Scientist: The target is a VapC family toxin from a type II toxin-antitoxin system of Hymenobacter: MRHFFVDTNVLIDYLSGREPFASDAAVLFDLAFTGRVTLYAASISFSNCHYIISRQYRTLNARALLADILPWLAVTDVSADVIAQGLTSGFTDFEDALQYYSARSNPLVEAIVTRNGKDFTLANIPVMEPALAIMLA

The starting design is a 91-residue minibinder: MKNIKDQSERGKEFVFGNVLKQLLRFLDEGLLKGVSADEIEEKIKEVIKNSESNEEFIESMLEFIKKYSDEEDYEKAKKEHIRFVNKILNR

Co-folded model of the target and the binder:
């Protein structure tokens, strides 16, 4: 069983259907729905997905979409320790730092799945695109 | 390869949800016009229920998309729909 953390952008790609990334995100989520991979997402990603989808994809029901995927995700918490690590980190984007340190707080998480590995160049675990995650799962 | 008619109930729900998201996005982007979200939802349910093959599913959805899009917009929506649906039906 593989244990992969998905970043906020992969979640948005899946929830919104936005191409060119939505089809790989959908296949990855189907692997989670069928019990072939365990997917992790940071708790703050839910808030950010809701905000972005509600503003950019007005015909979609953001709460309904998030509720549908929640049972299939292991949520990583953004604790005080995660916040402290993010605040002192070298990450350019603070939200990426919070996602990363929340992922690292769970010892089962073995890789970060993102469509843009440049966001996680400081990661000490593998960083891969959804297409590679699908192949390894 | 999984044909739409052979998908489990969970598999059909997965196809429904993903195709709905795509077509609602087309509506937001103006690629579809003159159709409501409810009409889109009902059409996708109908096509999933009635299609005996992936080819029939795609043809039926493209007829619906063509009905509610201008000629320029149809060609863009058609390309995106075919690529996306083939990926999720053949996963």
């Amino acid at each position: 069983m593989r244990h992969f953390f998905v970043d906020t952008n992969v979640l948005i790609d899946y929830l919104s259907g936005r191409e060119p990334f939505a089809s790989d995100a959908a296949v990855l989520f189907d692997l989670a729905f069928t019990g072939r991979v365990t997917l992790y997402a940071a708790s703050i990603s839910f808030s950010n997905c809701h905000y972005i989808i509600s503003r950019q994809y007005r015909t979609l029901n953001a709460r309904a979409l998030l509720a549908d995927i929640l049972p299939w995700l292991a949520v990583t918490d953004v604790s005080a320790d995660v916040i402290a690590q993010g605040l002192t980190s070298g990450f350019t984007d603070f939200e990426d730092a919070l996602q990363y340190y929340s992922a690292r707080s769970n010892p089962l998480v073995e890789a970060i799945v993102t469509r843009n590995g440049k966001d996680f160049t400081l990661a000490n675990i593998p960083v891969m695109e959804p297409a590679l995650a699908i192949m390894l799962a | 390869m999984k044909n739409i008619k052979d998908q489990s109930e969970r598999g059909k729900e997965f196809v429904f949800g993903n195709v709905l998201k795509q077509l609602l996005r087309f509506l937001d982007e103006g690629l579809l016009k003159g159709v409501s979200a409810d009409e889109i939802e009902e059409k996708i349910k109908e096509v999933i229920k009635n299609s005996e093959s992936n080819e029939e599913f795609i043809e039926s959805m493209l007829e619906f998309i063509k009905k509610y899009s201008d000629e320029e917009d149809y060609e863009k929506a058609k390309k995106e729909h075919i690529r996306f649906v083939n990926k999720i039906l053949n996963r």

How does it sit?

Colleague: All structures and outcomes here are predictions, not measurements. On binder helix 1, Arg10 rests on target Trp72, Phe14 on Ala26, Asp30 and Phe33, and Lys21, Leu24, Arg25 and Asp28 meet the target around Tyr14–Arg18 and Tyr57–Leu60. From helix 4 and the tail, Phe84 lies on target Ala22 and Ser23, while Arg83, Lys87 and Arg91 pair with target Glu19, Asp24 and Asp30.

Scientist: What does R10K do?

Colleague: It is predicted to leave binding about the same. The shorter lysine only grazes target Phe33 and Trp72, so the arginine's packing seems dispensable. The starting design remains the parent, the design each variant is compared with.

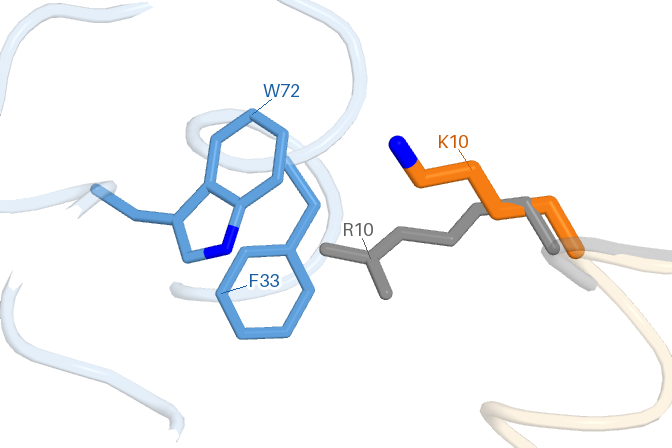
R10K near target Phe33 and Trp72, with the old side chain gray, the new one orange and target residues blue. Each close-up shows one of several predicted models, with close polar atoms joined by dashes; the description keeps to bonds found in a majority of the models.

Scientist: And K21Y+D28E?

Colleague: That pair is expected to reduce affinity sharply, and the model cannot place the binder reliably. In the parent, Lys21 hydrogen-bonds to the target's Tyr14 backbone, and Asp28 to target Arg58 and Thr59. A bulky ring or a longer acid could disrupt those bonds.

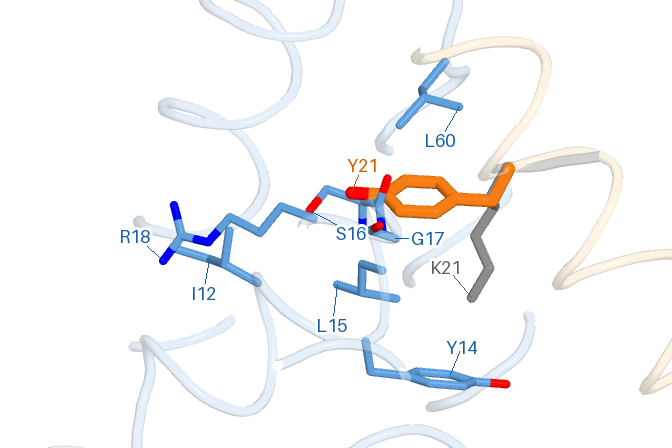
K21Y, laid onto the earlier design's pose, near target Tyr14, Leu15 and Leu60.

Scientist: What about K87H+R91S, near the C-terminus?

Colleague: The variant is far less likely to bind, by the model, and its pose is uncertain. Both swaps remove long, positive side chains, probably costing the salt bridges to target Asp24 and Asp30.

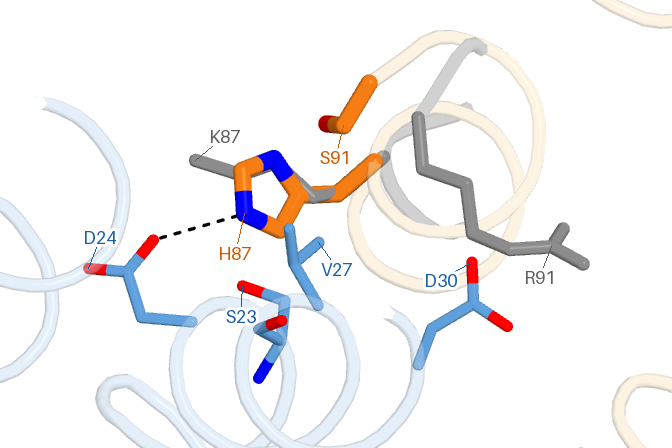
K87H+R91S beside target Ser23, Asp24, Val27 and Asp30.

Scientist: How does K21R fare?

Colleague: It is predicted to improve binding. Arginine keeps lysine's bond to the target's Tyr14 backbone and its contact with Leu15 and Leu65, and adds packing and hydrogen bonding with Tyr14 itself. Its broad, flat tip plausibly suits this aromatic neighbor. Elsewhere, binder Leu27 settles against target Thr59, while binder Arg10 leaves Trp72. This variant becomes the parent.

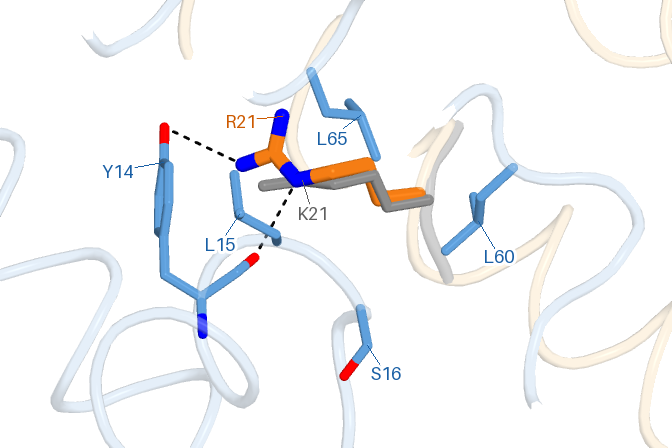
K21R among target Tyr14, Leu15, Leu60 and Leu65.

Scientist: What happens with N18D?

Colleague: A large drop in affinity is expected. Binder Asn18 only brushes target Tyr14 and Ala26, but aspartate puts a negative charge near target Asp30. Repulsion is the likely cause, and binder Phe14 also loses its hold on Ala26 and Asp30.

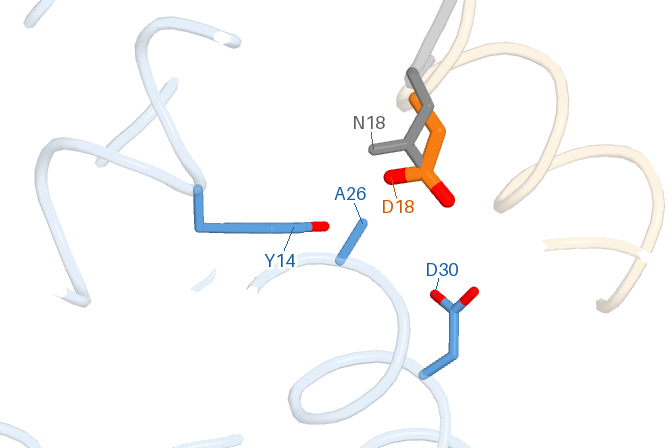
N18D near target Tyr14, Ala26 and Asp30.

Scientist: And R10K+V85A?

Colleague: Predicted binding hardly moves. In this parent, Arg10 forms a salt bridge with target Asp30, which lysine gives up at no apparent net cost. Neither valine nor alanine at binder position 85 steadily touches the target. The parent stays.

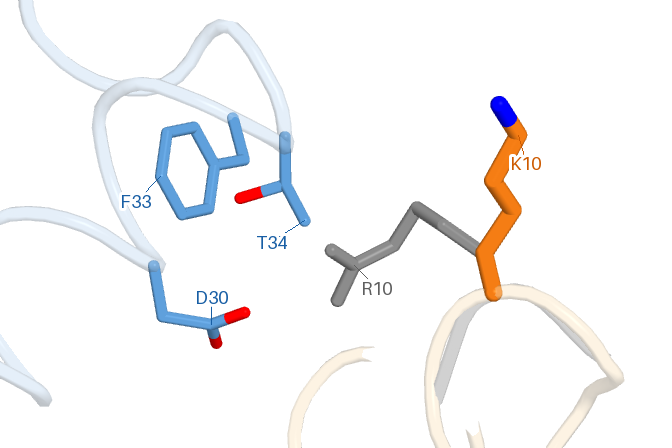
R10K near target Asp30, Phe33 and Thr34.

Scientist: What about K87R+I88V in helix 4?

Colleague: Affinity is expected to stay level, so neither swap is kept. Arginine reproduces lysine's salt bridge to target Asp24 and its packing on Ser23 and Val27. Valine, like isoleucine, just skims target Ala26.

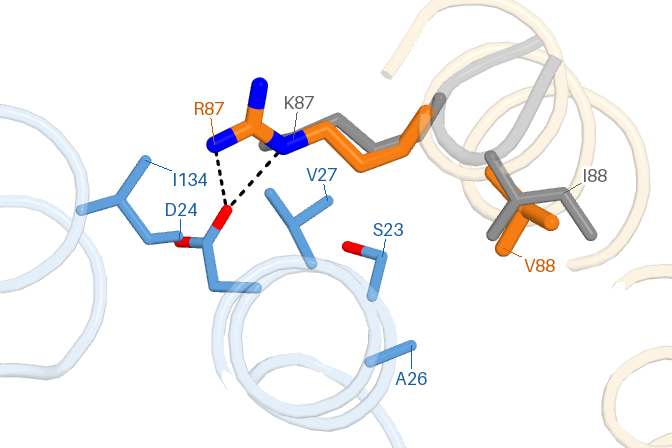
K87R+I88V beside target Ser23, Asp24, Ala26 and Val27.

Scientist: How does R10K+F26K do?

Colleague: Together they are predicted to boost binding, and both pass into the new parent. Neither lysine steadily contacts the target, but binder Gln22 gains hydrogen bonds to target Glu19 and the Gly17 backbone. The effect may be indirect. R10K's earlier neutrality hints at F26K, though no variant isolates that swap.

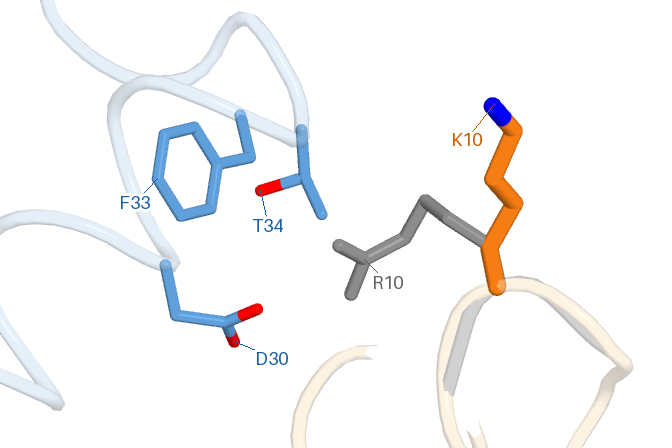
R10K beside target Asp30, Phe33 and Thr34.

Scientist: And Q22L?

Colleague: It is predicted to impair binding severely. Leucine is similar in size to glutamine but has no amide, so the bonds to target Gly17 and Glu19 vanish. This loop appears to need a polar partner.

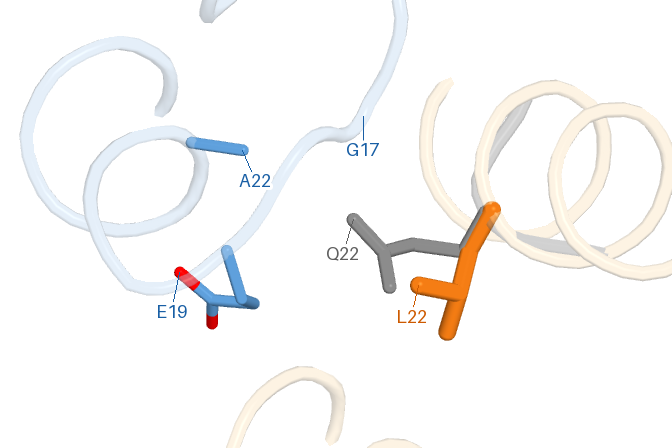
Q22L near target Gly17, Glu19 and Ala22.

Scientist: What does N18A+Q22N give?

Colleague: A variant that is less likely to bind, by the model. Asn22 still bonds to target Gly17 and Glu19, but neither it nor binder Arg25 now packs against Gly17. Ala18 also gives up its light touch on target Tyr14 and Ala26. A looser fit from either swap could be responsible.

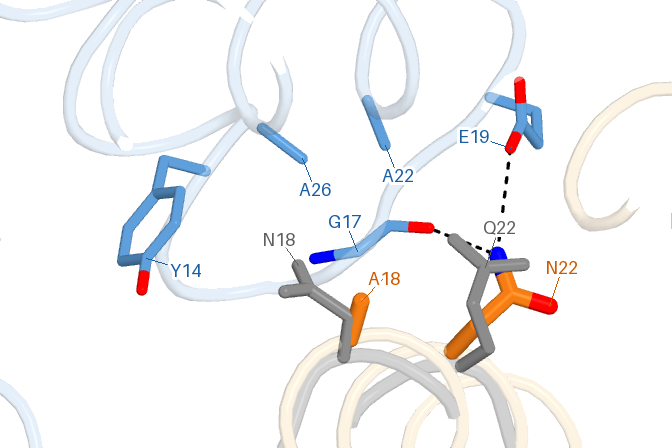
Q22N+N18A near target Tyr14, Gly17, Glu19 and Ala26.

Scientist: What about F84L?

Colleague: Little change in binding is predicted. Phenylalanine covers target Ala22, Ser23 and Ala26; leucine keeps only Ser23, adding a backbone hydrogen bond there. Binder Arg21 and Arg25 gain bonds to the target backbone, which may compensate. The parent keeps Phe84.

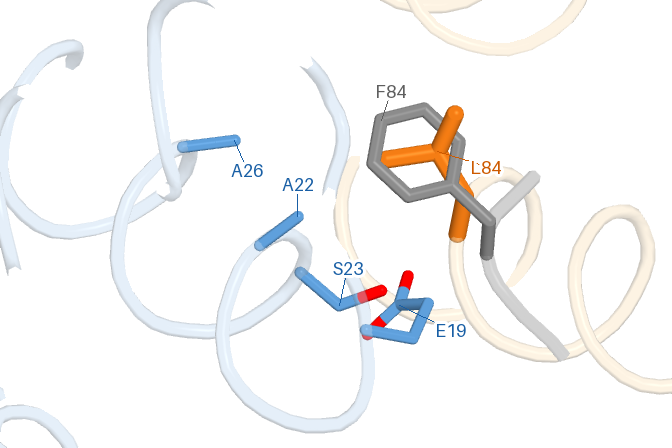
F84L over target Ala22, Ser23 and Ala26.

Scientist: And R21F+F84H?

Colleague: These swaps are predicted to diminish binding greatly, and no dependable pose emerges. Phenylalanine cannot make arginine's hydrogen bonds to target Tyr14, and histidine brings polarity to the patch around target Ala22 and Ala26. Either could be the cause.

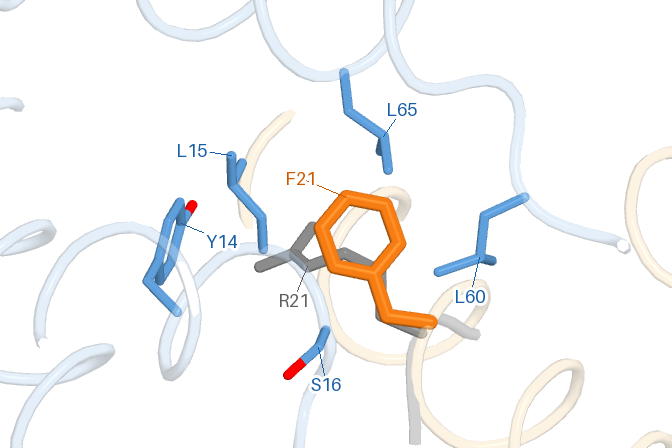
R21F among target Tyr14, Leu15, Leu60 and Leu65.

Scientist: How about N18A+R21K?

Colleague: Expected affinity falls steeply. Lysine still hydrogen-bonds to target Tyr14 and touches Leu15, but lacks arginine's packing on Tyr14 and Leu65. That fits the earlier preference for arginine, although N18A may contribute: as in the other Ala18 variant, binder Arg25 stops packing on target Gly17.

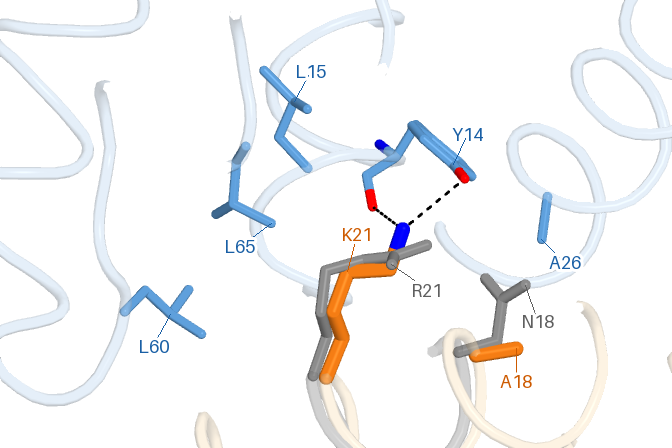
R21K+N18A near target Tyr14, Leu15, Ala26 and Leu65.

Scientist: What does Q22Y+F84T do?

Colleague: By the model, it makes binding much less likely. Tyr22 leans on target Glu19 without glutamine's hydrogen bonds. Thr84 bonds to Glu19 but leaves target Ala22 and Ala26 uncovered. Binder Arg25 also moves off Gly17 and close to target Arg18, a like charge. The new polar contacts apparently cannot offset all this.

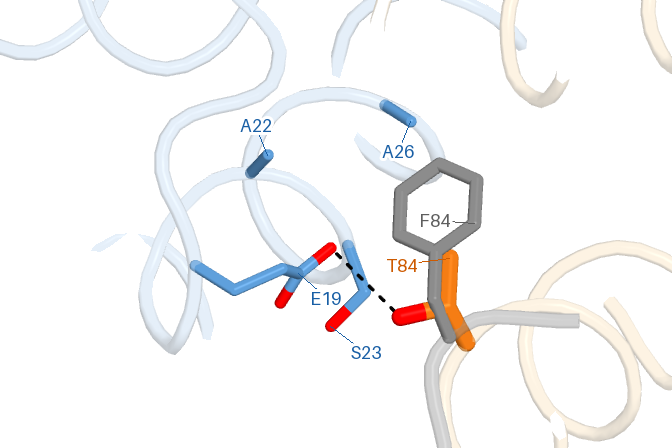
F84T near target Glu19, Ala22, Ser23 and Ala26.

Scientist: And R91H?

Colleague: It is expected to reduce affinity. Histidine packs on target Val27 and Asp30, but the salt bridge to Asp30 becomes a hydrogen bond. Histidine is mostly uncharged at neutral pH, so lost charge is the likely reason.

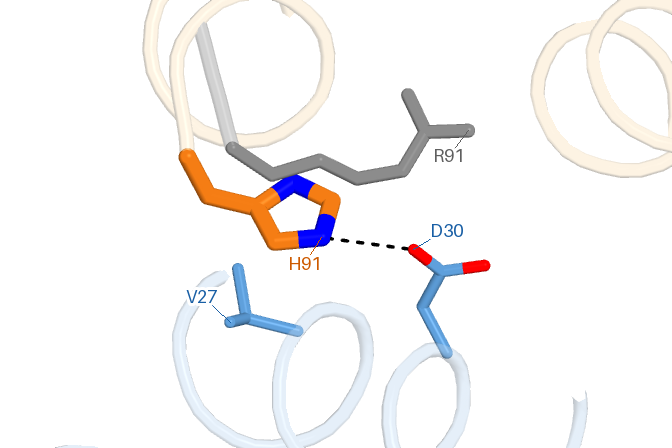
R91H beside target Val27 and Asp30.

Scientist: What about K87H?

Colleague: That swap is predicted to impair binding. The salt bridge to target Asp24 gives way to a hydrogen bond, and the shorter side chain no longer rests on Val27. Both charge and reach seem to count.

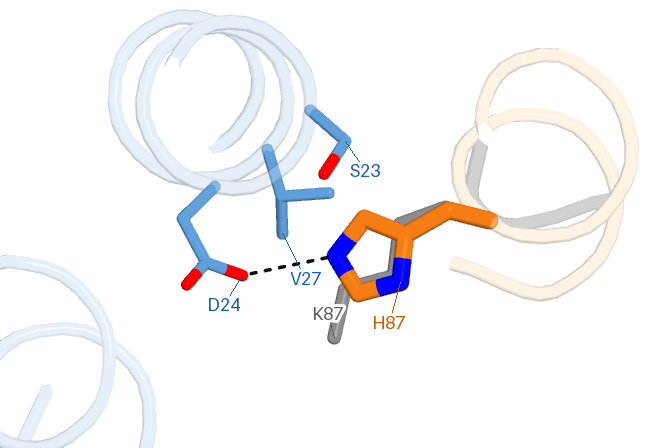
K87H beside target Ser23, Asp24 and Val27.

Scientist: Which design comes out best overall?

Colleague: The one carrying R10K+K21R+F26K. It is far more likely to bind than the starting design, by the model, and its interface is confidently predicted: MKNIKDQSEKGKEFVFGNVLRQLLRKLDEGLLKGVSADEIEEKIKEVIKNSESNEEFIESMLEFIKKYSDEEDYEKAKKEHIRFVNKILNR

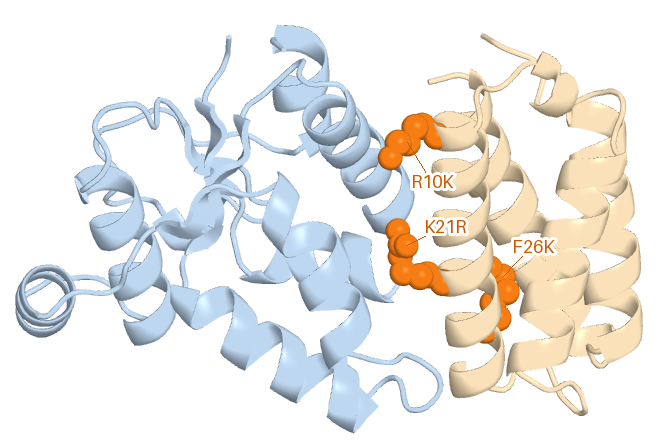
The final complex, with the target pale blue, the binder pale orange and side chains that differ from the start as orange spheres.

Scientist: So what does this target want from a binder?

Colleague: On helix 1, the predictions favor arginine at 21, against target Tyr14, Leu15 and Leu65, and glutamine at 22, bonding to target Gly17 and Glu19. Binder Phe14, Leu24, Arg25, Leu27 and Asp28 extend that surface, though none is swapped alone.

At the other end, they favor long, positive side chains: lysine or arginine at 87 for target Asp24, and arginine at 91 for Asp30. Binder Arg83 pairs with Glu19, and position 84 suits a sizable hydrophobic residue, phenylalanine or leucine. Lysines at 10 and 26 are favored together despite making no steady contact.

The predictions argue against a negative charge at binder position 18, leucine at 22, and histidine at 87 or 91. Aromatic rings at 21 or 22 and alanine at 18 also look unfavorable, though they appear only alongside other swaps.